A minibinder against DNA polymerase III subunit alpha

The starting design is an 80-residue helical minibinder that lays its second and third helices against a segment of DNA polymerase III subunit alpha from Gammaproteobacteria. All structures and binding effects here come from computation, and none from laboratory measurement.

Target: MSTEDYLVKRAKEGLEERLAFLFPDEEERVKRRPEYDERLETELQVINQMGFPGYFLIVMEFIQWSKDNGVPVGPGRGSGAGSLVAYALKITGPRSAGI

Starting design: DEDYLDFDPKEEYEKYDTDKEAAKFLKKEKKKAKKAFEKAKKTGKITKKYVRDIMRMRELLPEFVPLMVDKLIAEEKANQ

Predicted structure:
């Protein structure tokens, strides 16, 4: 599996989990899902076209490694809407949930 | 919250004439992050410098990507 395909897979899986958290009500989740899917797909296209899938995966892996090894890392800036892909991969926290 | 950048990432992105040039900046930062992370995994030890080198990517990617996406969308509208 290519790095590009792996990023797409992990981002889509992560978005599913994030949507269930953001919209616990199924009707609202179904209503909001198309705009999230569209934005995610657009970001993934840019990331993969620019050659960045490995960059996201390095950060995602480091955050998991930090948790597993008891290394404290901060939540980051978190001041505005960031990348939806980063949110889906749990690179950024709940403050990055908007689109 | 730790501040891992010495600059505003939006202001940094705006310095580059093209997204290709912005990507070269990100590539340099990615190399630093990868090197720092490989050393941390190999030694089981991480320093403030290694955390900073890796976490700079965590701060840069979520800022640059939406700007690139939004620029592309805006360019498409201007061409309609």
């Amino acid at each position: 599996m290519s790095t590009e395909d792996y990023l797409v897979k992990r981002a889509k899986e992560g978005l599913e989990e994030r949507l269930a958290f953001l919209f616990p009500d199924e009707e609202e989740r179904v209503k909001r899902r198309p705009e999230y899917d569209e934005r995610l797909e657009t970001e993934l296209q840019v990331i993969n076209q620019m050659g960045f899938p490995g960059y996201f995966l390095i950060v995602m892996e480091f955050i998991q490694w930090s948790k597993d090894n008891g290394v404290p890392v901060g939540p980051g800036r978190g001041s505005g809407a960031g990348s939806l892909v980063a949110y889906a991969l749990k690179i950024t926290g709940p403050r990055s949930a908007g689109i | 919250d730790e501040d891992y950048l010495d600059f505003d990432p939006k202001e940094e992105y705006e310095k580059y004439d093209t997204d290709k040039e912005a990507a070269k900046f990100l590539k340099k930062e990615k190399k630093k992050a990868k090197k720092a992370f490989e050393k941390a995994k190999k030694t089981g030890k991480i320093t403030k410098k290694y955390v900073r080198d890796i976490m700079r990517m965590r701060e840069l990617l979520p800022e640059f990507v939406p700007l690139m996406v939004d620029k592309l969308i805006a360019e498409e509208k201007a061409n309609q």

The second helix runs along the target's Phe52, Tyr55, Phe62 and Trp65. The third reaches the glycine-rich loop around target Gly74 and the helix bearing target Val46. Each mutant is built on and compared with the template, the best design so far.

The first mutant changes lysine 30 to tryptophan and valine 69 to glutamine. The lysine touches target Tyr55 and Ile58, and the valine Arg39, Thr42, Glu43 and Val46. This variant is predicted to bind worse. Tryptophan keeps only target Tyr55, and glutamine only Glu43 and Val46, so both larger side chains seem to fit less snugly.

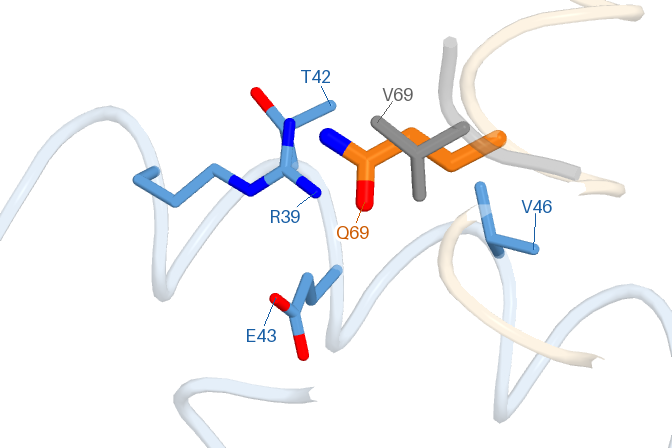
Valine 69 to glutamine near target Arg39, Thr42, Glu43 and Val46, with the old side chain gray, the new orange and the target blue. These views use one predicted model apiece and draw its polar contacts as dashes; the discussion ignores those that don't recur across predictions.

Alanine 23 to serine comes with phenylalanine 37 to tyrosine. The alanine rests on target Phe52, and the ring on Glu61, Phe62 and Trp65. Owing to these changes, the modelled complex weakens. Both keep their neighbors, though the added hydroxyls may suit these largely oily surfaces poorly.

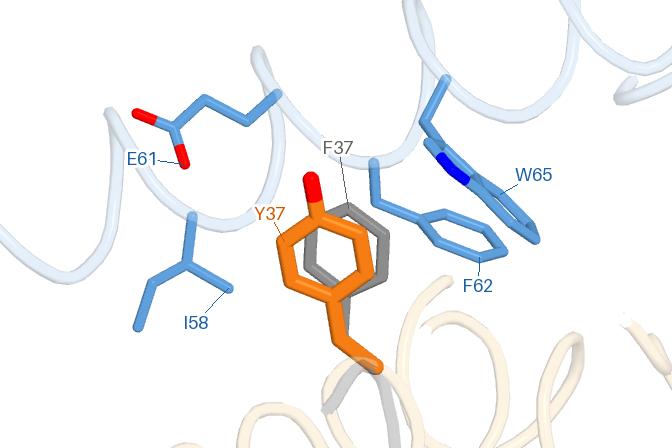
Phenylalanine 37 to tyrosine near target Glu61, Phe62 and Trp65.

The same sites next take alanine 23 to leucine and phenylalanine 37 to methionine. This binder underperforms the template in predicted binding. Leucine adds target Met50 and methionine keeps the ring's partners, but binder Leu26 leaves target Phe52. A flexible chain may replace a flat ring imperfectly.

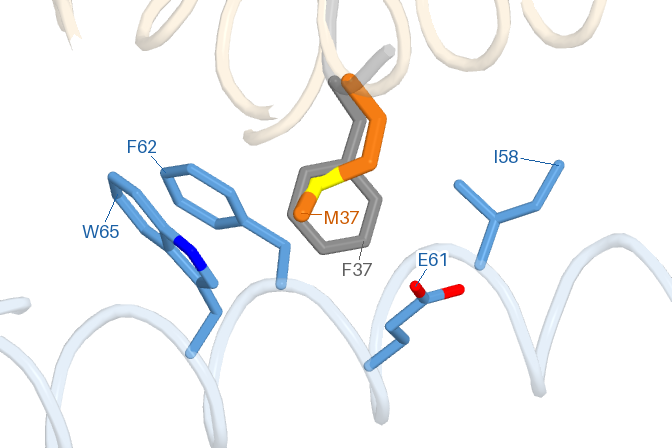
Phenylalanine 37 to methionine near target Glu61, Phe62 and Trp65.

Methionine 55 to histidine is paired with valine 65 to leucine. The methionine touches target Phe62 and Val73, and the valine Glu43, Ile47 and Phe56. The variant is expected to bind far worse. Histidine only grazes the target, leucine loses Glu43, and binder Glu59 drops its hydrogen bond to the target Arg77 backbone. Neither change can be blamed alone.

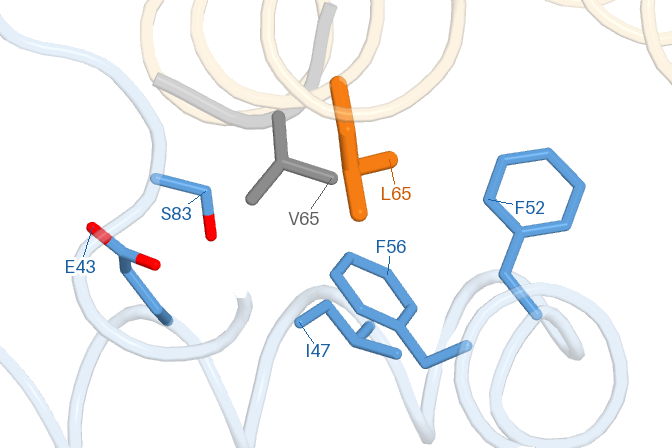
Valine 65 to leucine near target Glu43, Ile47 and Phe56.

Methionine 55 to histidine returns with proline 66 to isoleucine, where the proline lies on target Gly82 and Ser83. With this pair the modelled complex strengthens, and the mutant becomes the template. Isoleucine keeps those contacts, histidine again makes little contact, and binder Tyr50 gains a hydrogen bond to target Ser66. That bond also appears in the previous mutant, so a likelier explanation is that removing proline steadies the helix.

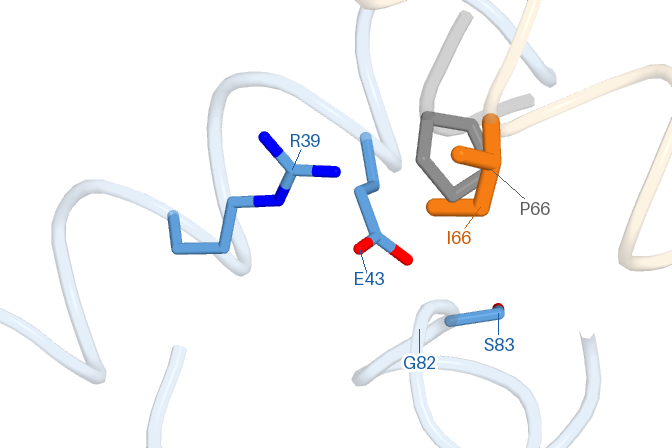
Proline 66 to isoleucine near target Gly82 and Ser83.

Phenylalanine 37 to methionine is now combined with leucine 61 to methionine. The ring still meets target Glu61, Phe62 and Trp65, and the leucine sits against Phe52, Tyr55 and Phe56. This binder falls far below the template in predicted binding. Position 37 loses target Glu61, while position 61 trades Phe52 and Phe56 for Val59, suggesting that branched leucine fills this aromatic pocket better.

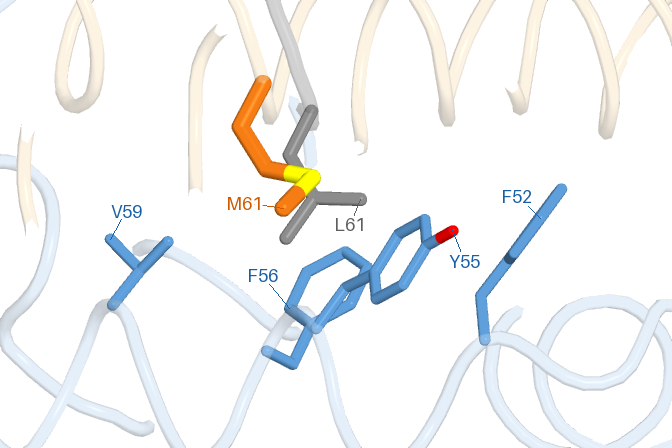
Leucine 61 to methionine near target Phe52, Tyr55, Phe56 and Val59.

Aspartate 19 to isoleucine, beside target Met50, accompanies leucine 61 to tyrosine in that pocket. The variant is predicted to bind far worse. Isoleucine keeps target Met50, but tyrosine also gives up Phe52 and Phe56, again pointing to poor shape at position 61.

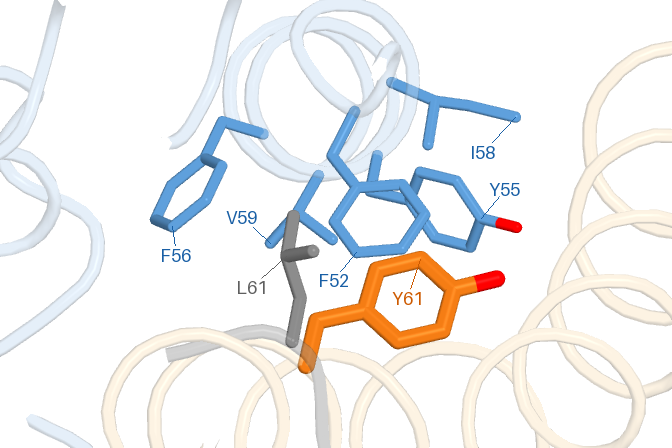
Leucine 61 to tyrosine near target Phe52, Tyr55, Phe56 and Val59.

Phenylalanine 37 to histidine and isoleucine 54 to leucine alter two residues that touch target Phe62. Owing to the pair, the computed complex weakens. Leucine adds target Ile63, but histidine loses Glu61, and binder Arg58 loses its hydrogen bond to target Ile91. A smaller, more polar ring may cover this patch less well.

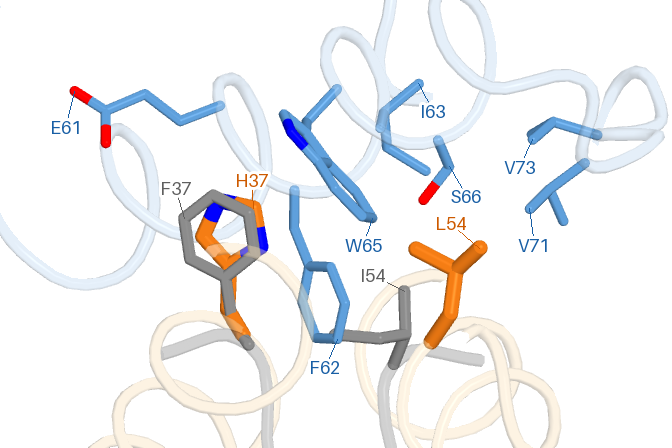
Phenylalanine 37 to histidine and isoleucine 54 to leucine near target Phe62, Ile63 and Trp65.

Lysine 27 to isoleucine comes with arginine 58 to phenylalanine. The lysine brushes target Tyr55, while the arginine touches Ile63 and hydrogen-bonds to the backbone of Gly74 and Ile91. This binder greatly underperforms the template in predicted binding. Isoleucine makes no lasting contact. Phenylalanine meets target Val59, Ile63 and Val73 but cannot supply the hydrogen bonds, probably the main cost.

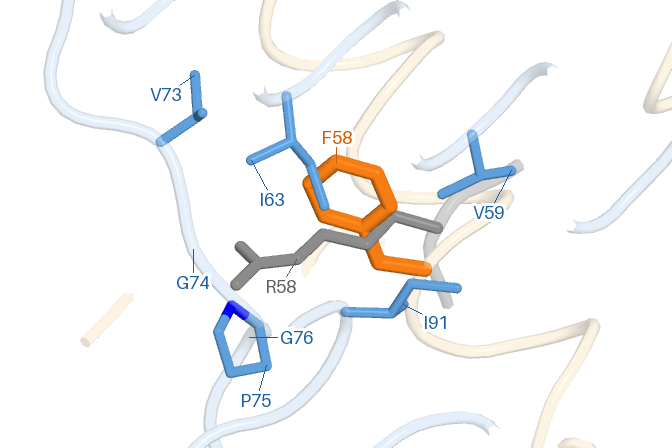
Arginine 58 to phenylalanine near target Ile63, Gly74 and Ile91.

Lysine 41 to phenylalanine joins leucine 61 to tyrosine. The lysine touches target Trp65 and forms a salt bridge with Glu61, and the leucine occupies its aromatic pocket. The variant is expected to bind far worse. The bridge disappears and tyrosine touches only target Val59, so either loss could contribute.

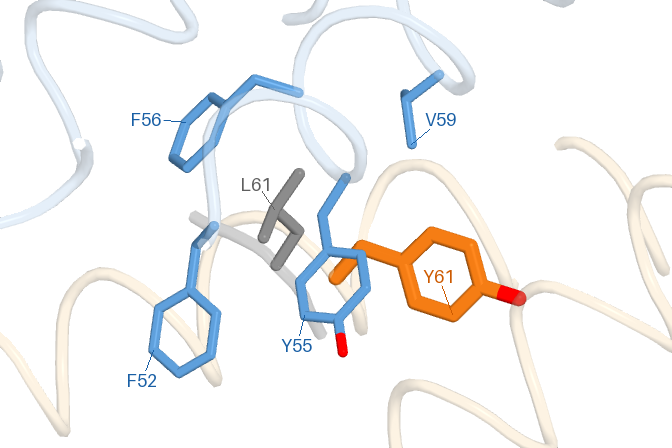
Leucine 61 to tyrosine near target Phe52, Tyr55, Phe56 and Val59.

Methionine 57 to phenylalanine and leucine 72 to valine replace residues that touch target Tyr55 and skim Val46, respectively. The modelled complex holds about as before, and the template stays. Phenylalanine adds target Val59 and valine settles on Val46, but binder Leu61 leaves target Phe52, perhaps offsetting these gains.

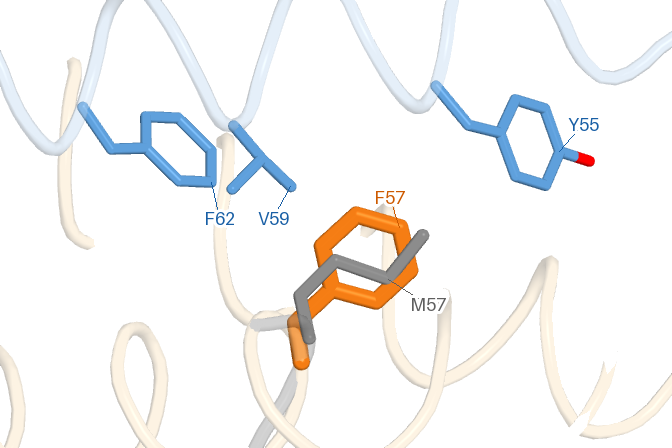
Methionine 57 to phenylalanine near target Tyr55 and Val59.

Leucine 26 to phenylalanine and lysine 30 to phenylalanine change residues lying on target Phe52 and Tyr55, respectively. This binder outperforms the template in predicted binding and replaces it. Binder Phe26 spans both target rings, and Phe30 reaches Tyr55, Ile58, Val59 and Phe62. The pair probably buries more hydrophobic surface, with a fit that bulkier tryptophan did not find at position 30.

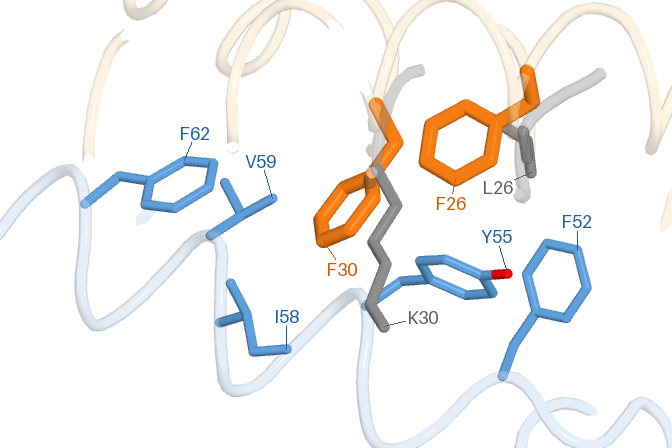
Leucine 26 and lysine 30, each to phenylalanine, near target Phe52, Tyr55, Ile58 and Phe62.

Aspartate 19 to glutamate is paired with valine 65 to leucine. The aspartate now has no persistent contact, and the valine touches target Phe52 and Phe56. The variant is predicted to bind better and becomes the template. Glutamate stays clear, while leucine reaches target Glu43, Val46, Ile47 and Phe56, and binder Leu61 regains target Phe52 and Tyr55. Leucine is the likely contributor, though its earlier showing suggests that it depends on its surroundings.

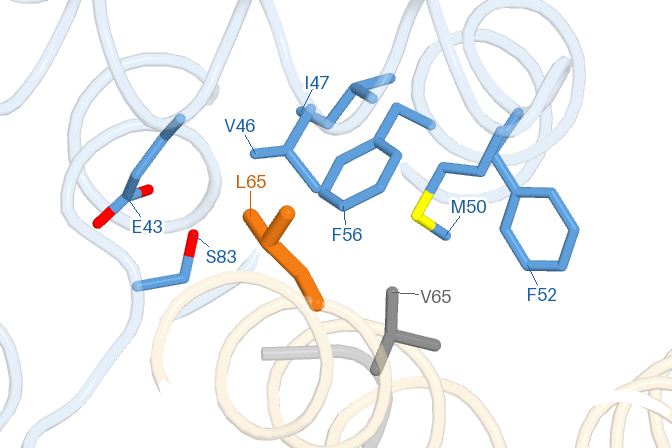
Valine 65 to leucine near target Glu43, Val46, Ile47 and Phe56.

Lysine 34 to leucine comes with glutamate 59 to methionine. The lysine lies on target Phe62, and the glutamate forms a salt bridge with Arg95. The computed complex is about as strong as before, and neither change is kept. Leucine retains target Phe62 and methionine moves to Gly76, so the bridge appears dispensable.

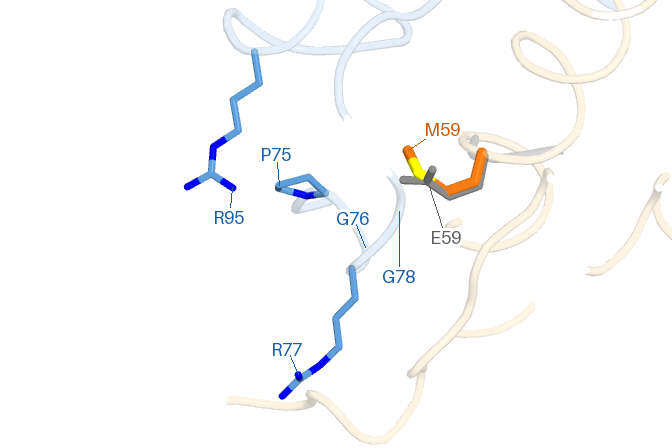
Glutamate 59 to methionine near target Gly76 and Arg95.

Glutamate 59 to methionine is next combined with phenylalanine 30 to leucine, whose original ring spans target Tyr55, Ile58, Val59 and Phe62. This binder trails the template badly in predicted binding. Leucine loses target Ile58 and Val59, and methionine just grazes Arg77. Since methionine was tolerated before, the missing ring is the probable cause.

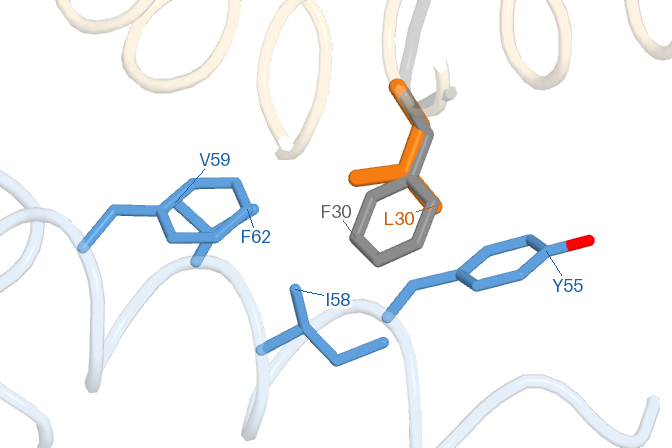
Phenylalanine 30 to leucine near target Tyr55, Ile58, Val59 and Phe62.

Arginine 58 to isoleucine accompanies isoleucine 66 to serine. The arginine lies along target Ile63, Val73, Pro75 and Thr92 and bonds to Gly74 and Ile91, while the isoleucine covers Gly82 and Ser83. The variant is expected to bind far worse. Serine adds a hydrogen bond to the target Gly82 backbone, but position 58 keeps only Ile63. Losing arginine's reach and hydrogen bonds again seems costly.

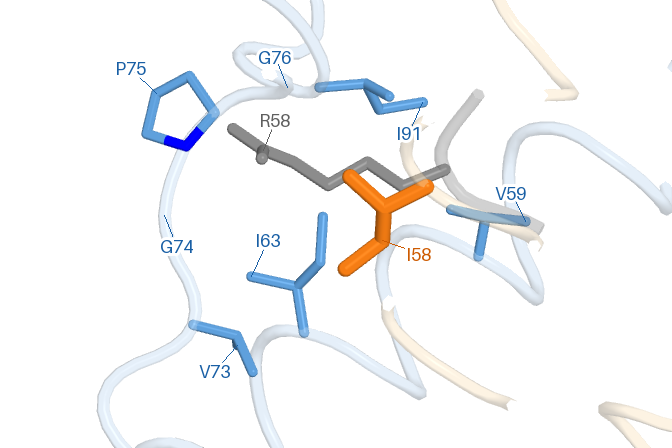
Arginine 58 to isoleucine near target Ile63, Gly74 and Ile91.

Lysine 34 to tyrosine and glutamate 59 to glutamine revisit the contacts with target Phe62 and Arg95. The modelled complex holds about as before, and the template is unchanged. Tyrosine adds target Ile58 and glutamine has no stable partner, suggesting that both positions are permissive.

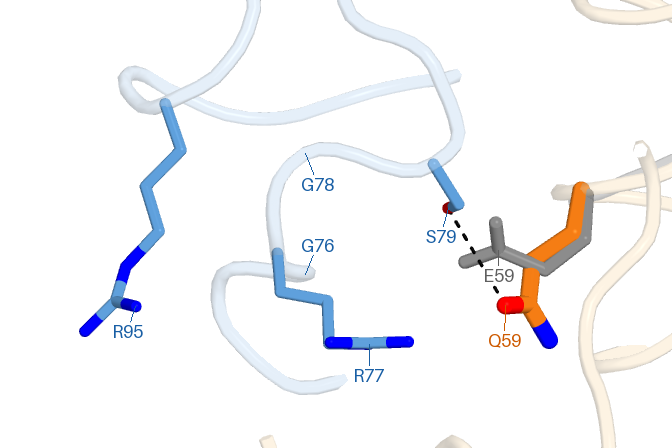
Glutamate 59 to glutamine near target Arg77 and Arg95.

The best design carries Glu19, Phe26, Phe30, His55, Leu65 and Ile66. It is predicted to bind far better than the start, with a confidently modelled interface.

Final design: DEDYLDFDPKEEYEKYDTEKEAAKFFKKEFKKAKKAFEKAKKTGKITKKYVRDIHRMRELLPEFLILMVDKLIAEEKANQ

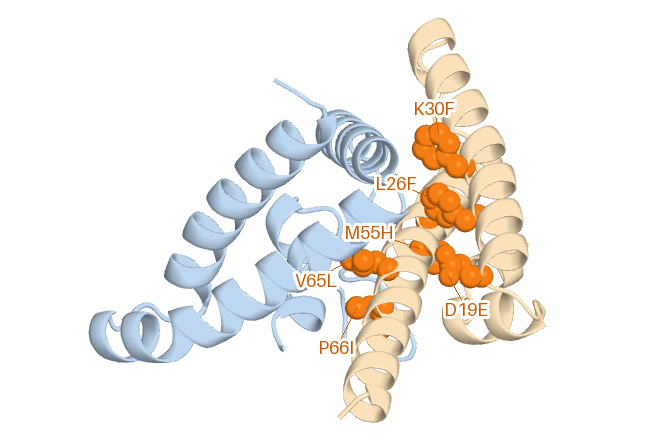
The final complex, with the target pale blue, the binder pale orange and side chains that differ from the start as orange spheres.

Although paired changes leave individual credit uncertain, the predictions favor phenylalanines at binder positions 26, 30 and 37, covering the target's hydrophobic face from Phe52 to Trp65. They favor leucine at 61 against target Phe52 and Phe56, and arginine at 58 to hydrogen-bond with the backbone of target Gly74 and Ile91. Isoleucine suits position 66 over target Gly82 and Ser83, and in this final setting leucine at 65 fits against target Val46 and Ile47. Binder positions 34 and 59 tolerate variety. The predictions argue against a nonpolar residue at 58, methionine or tyrosine at 61, shrinking the ring at 30, and replacing the ring at 37 with a polar or flexible side chain.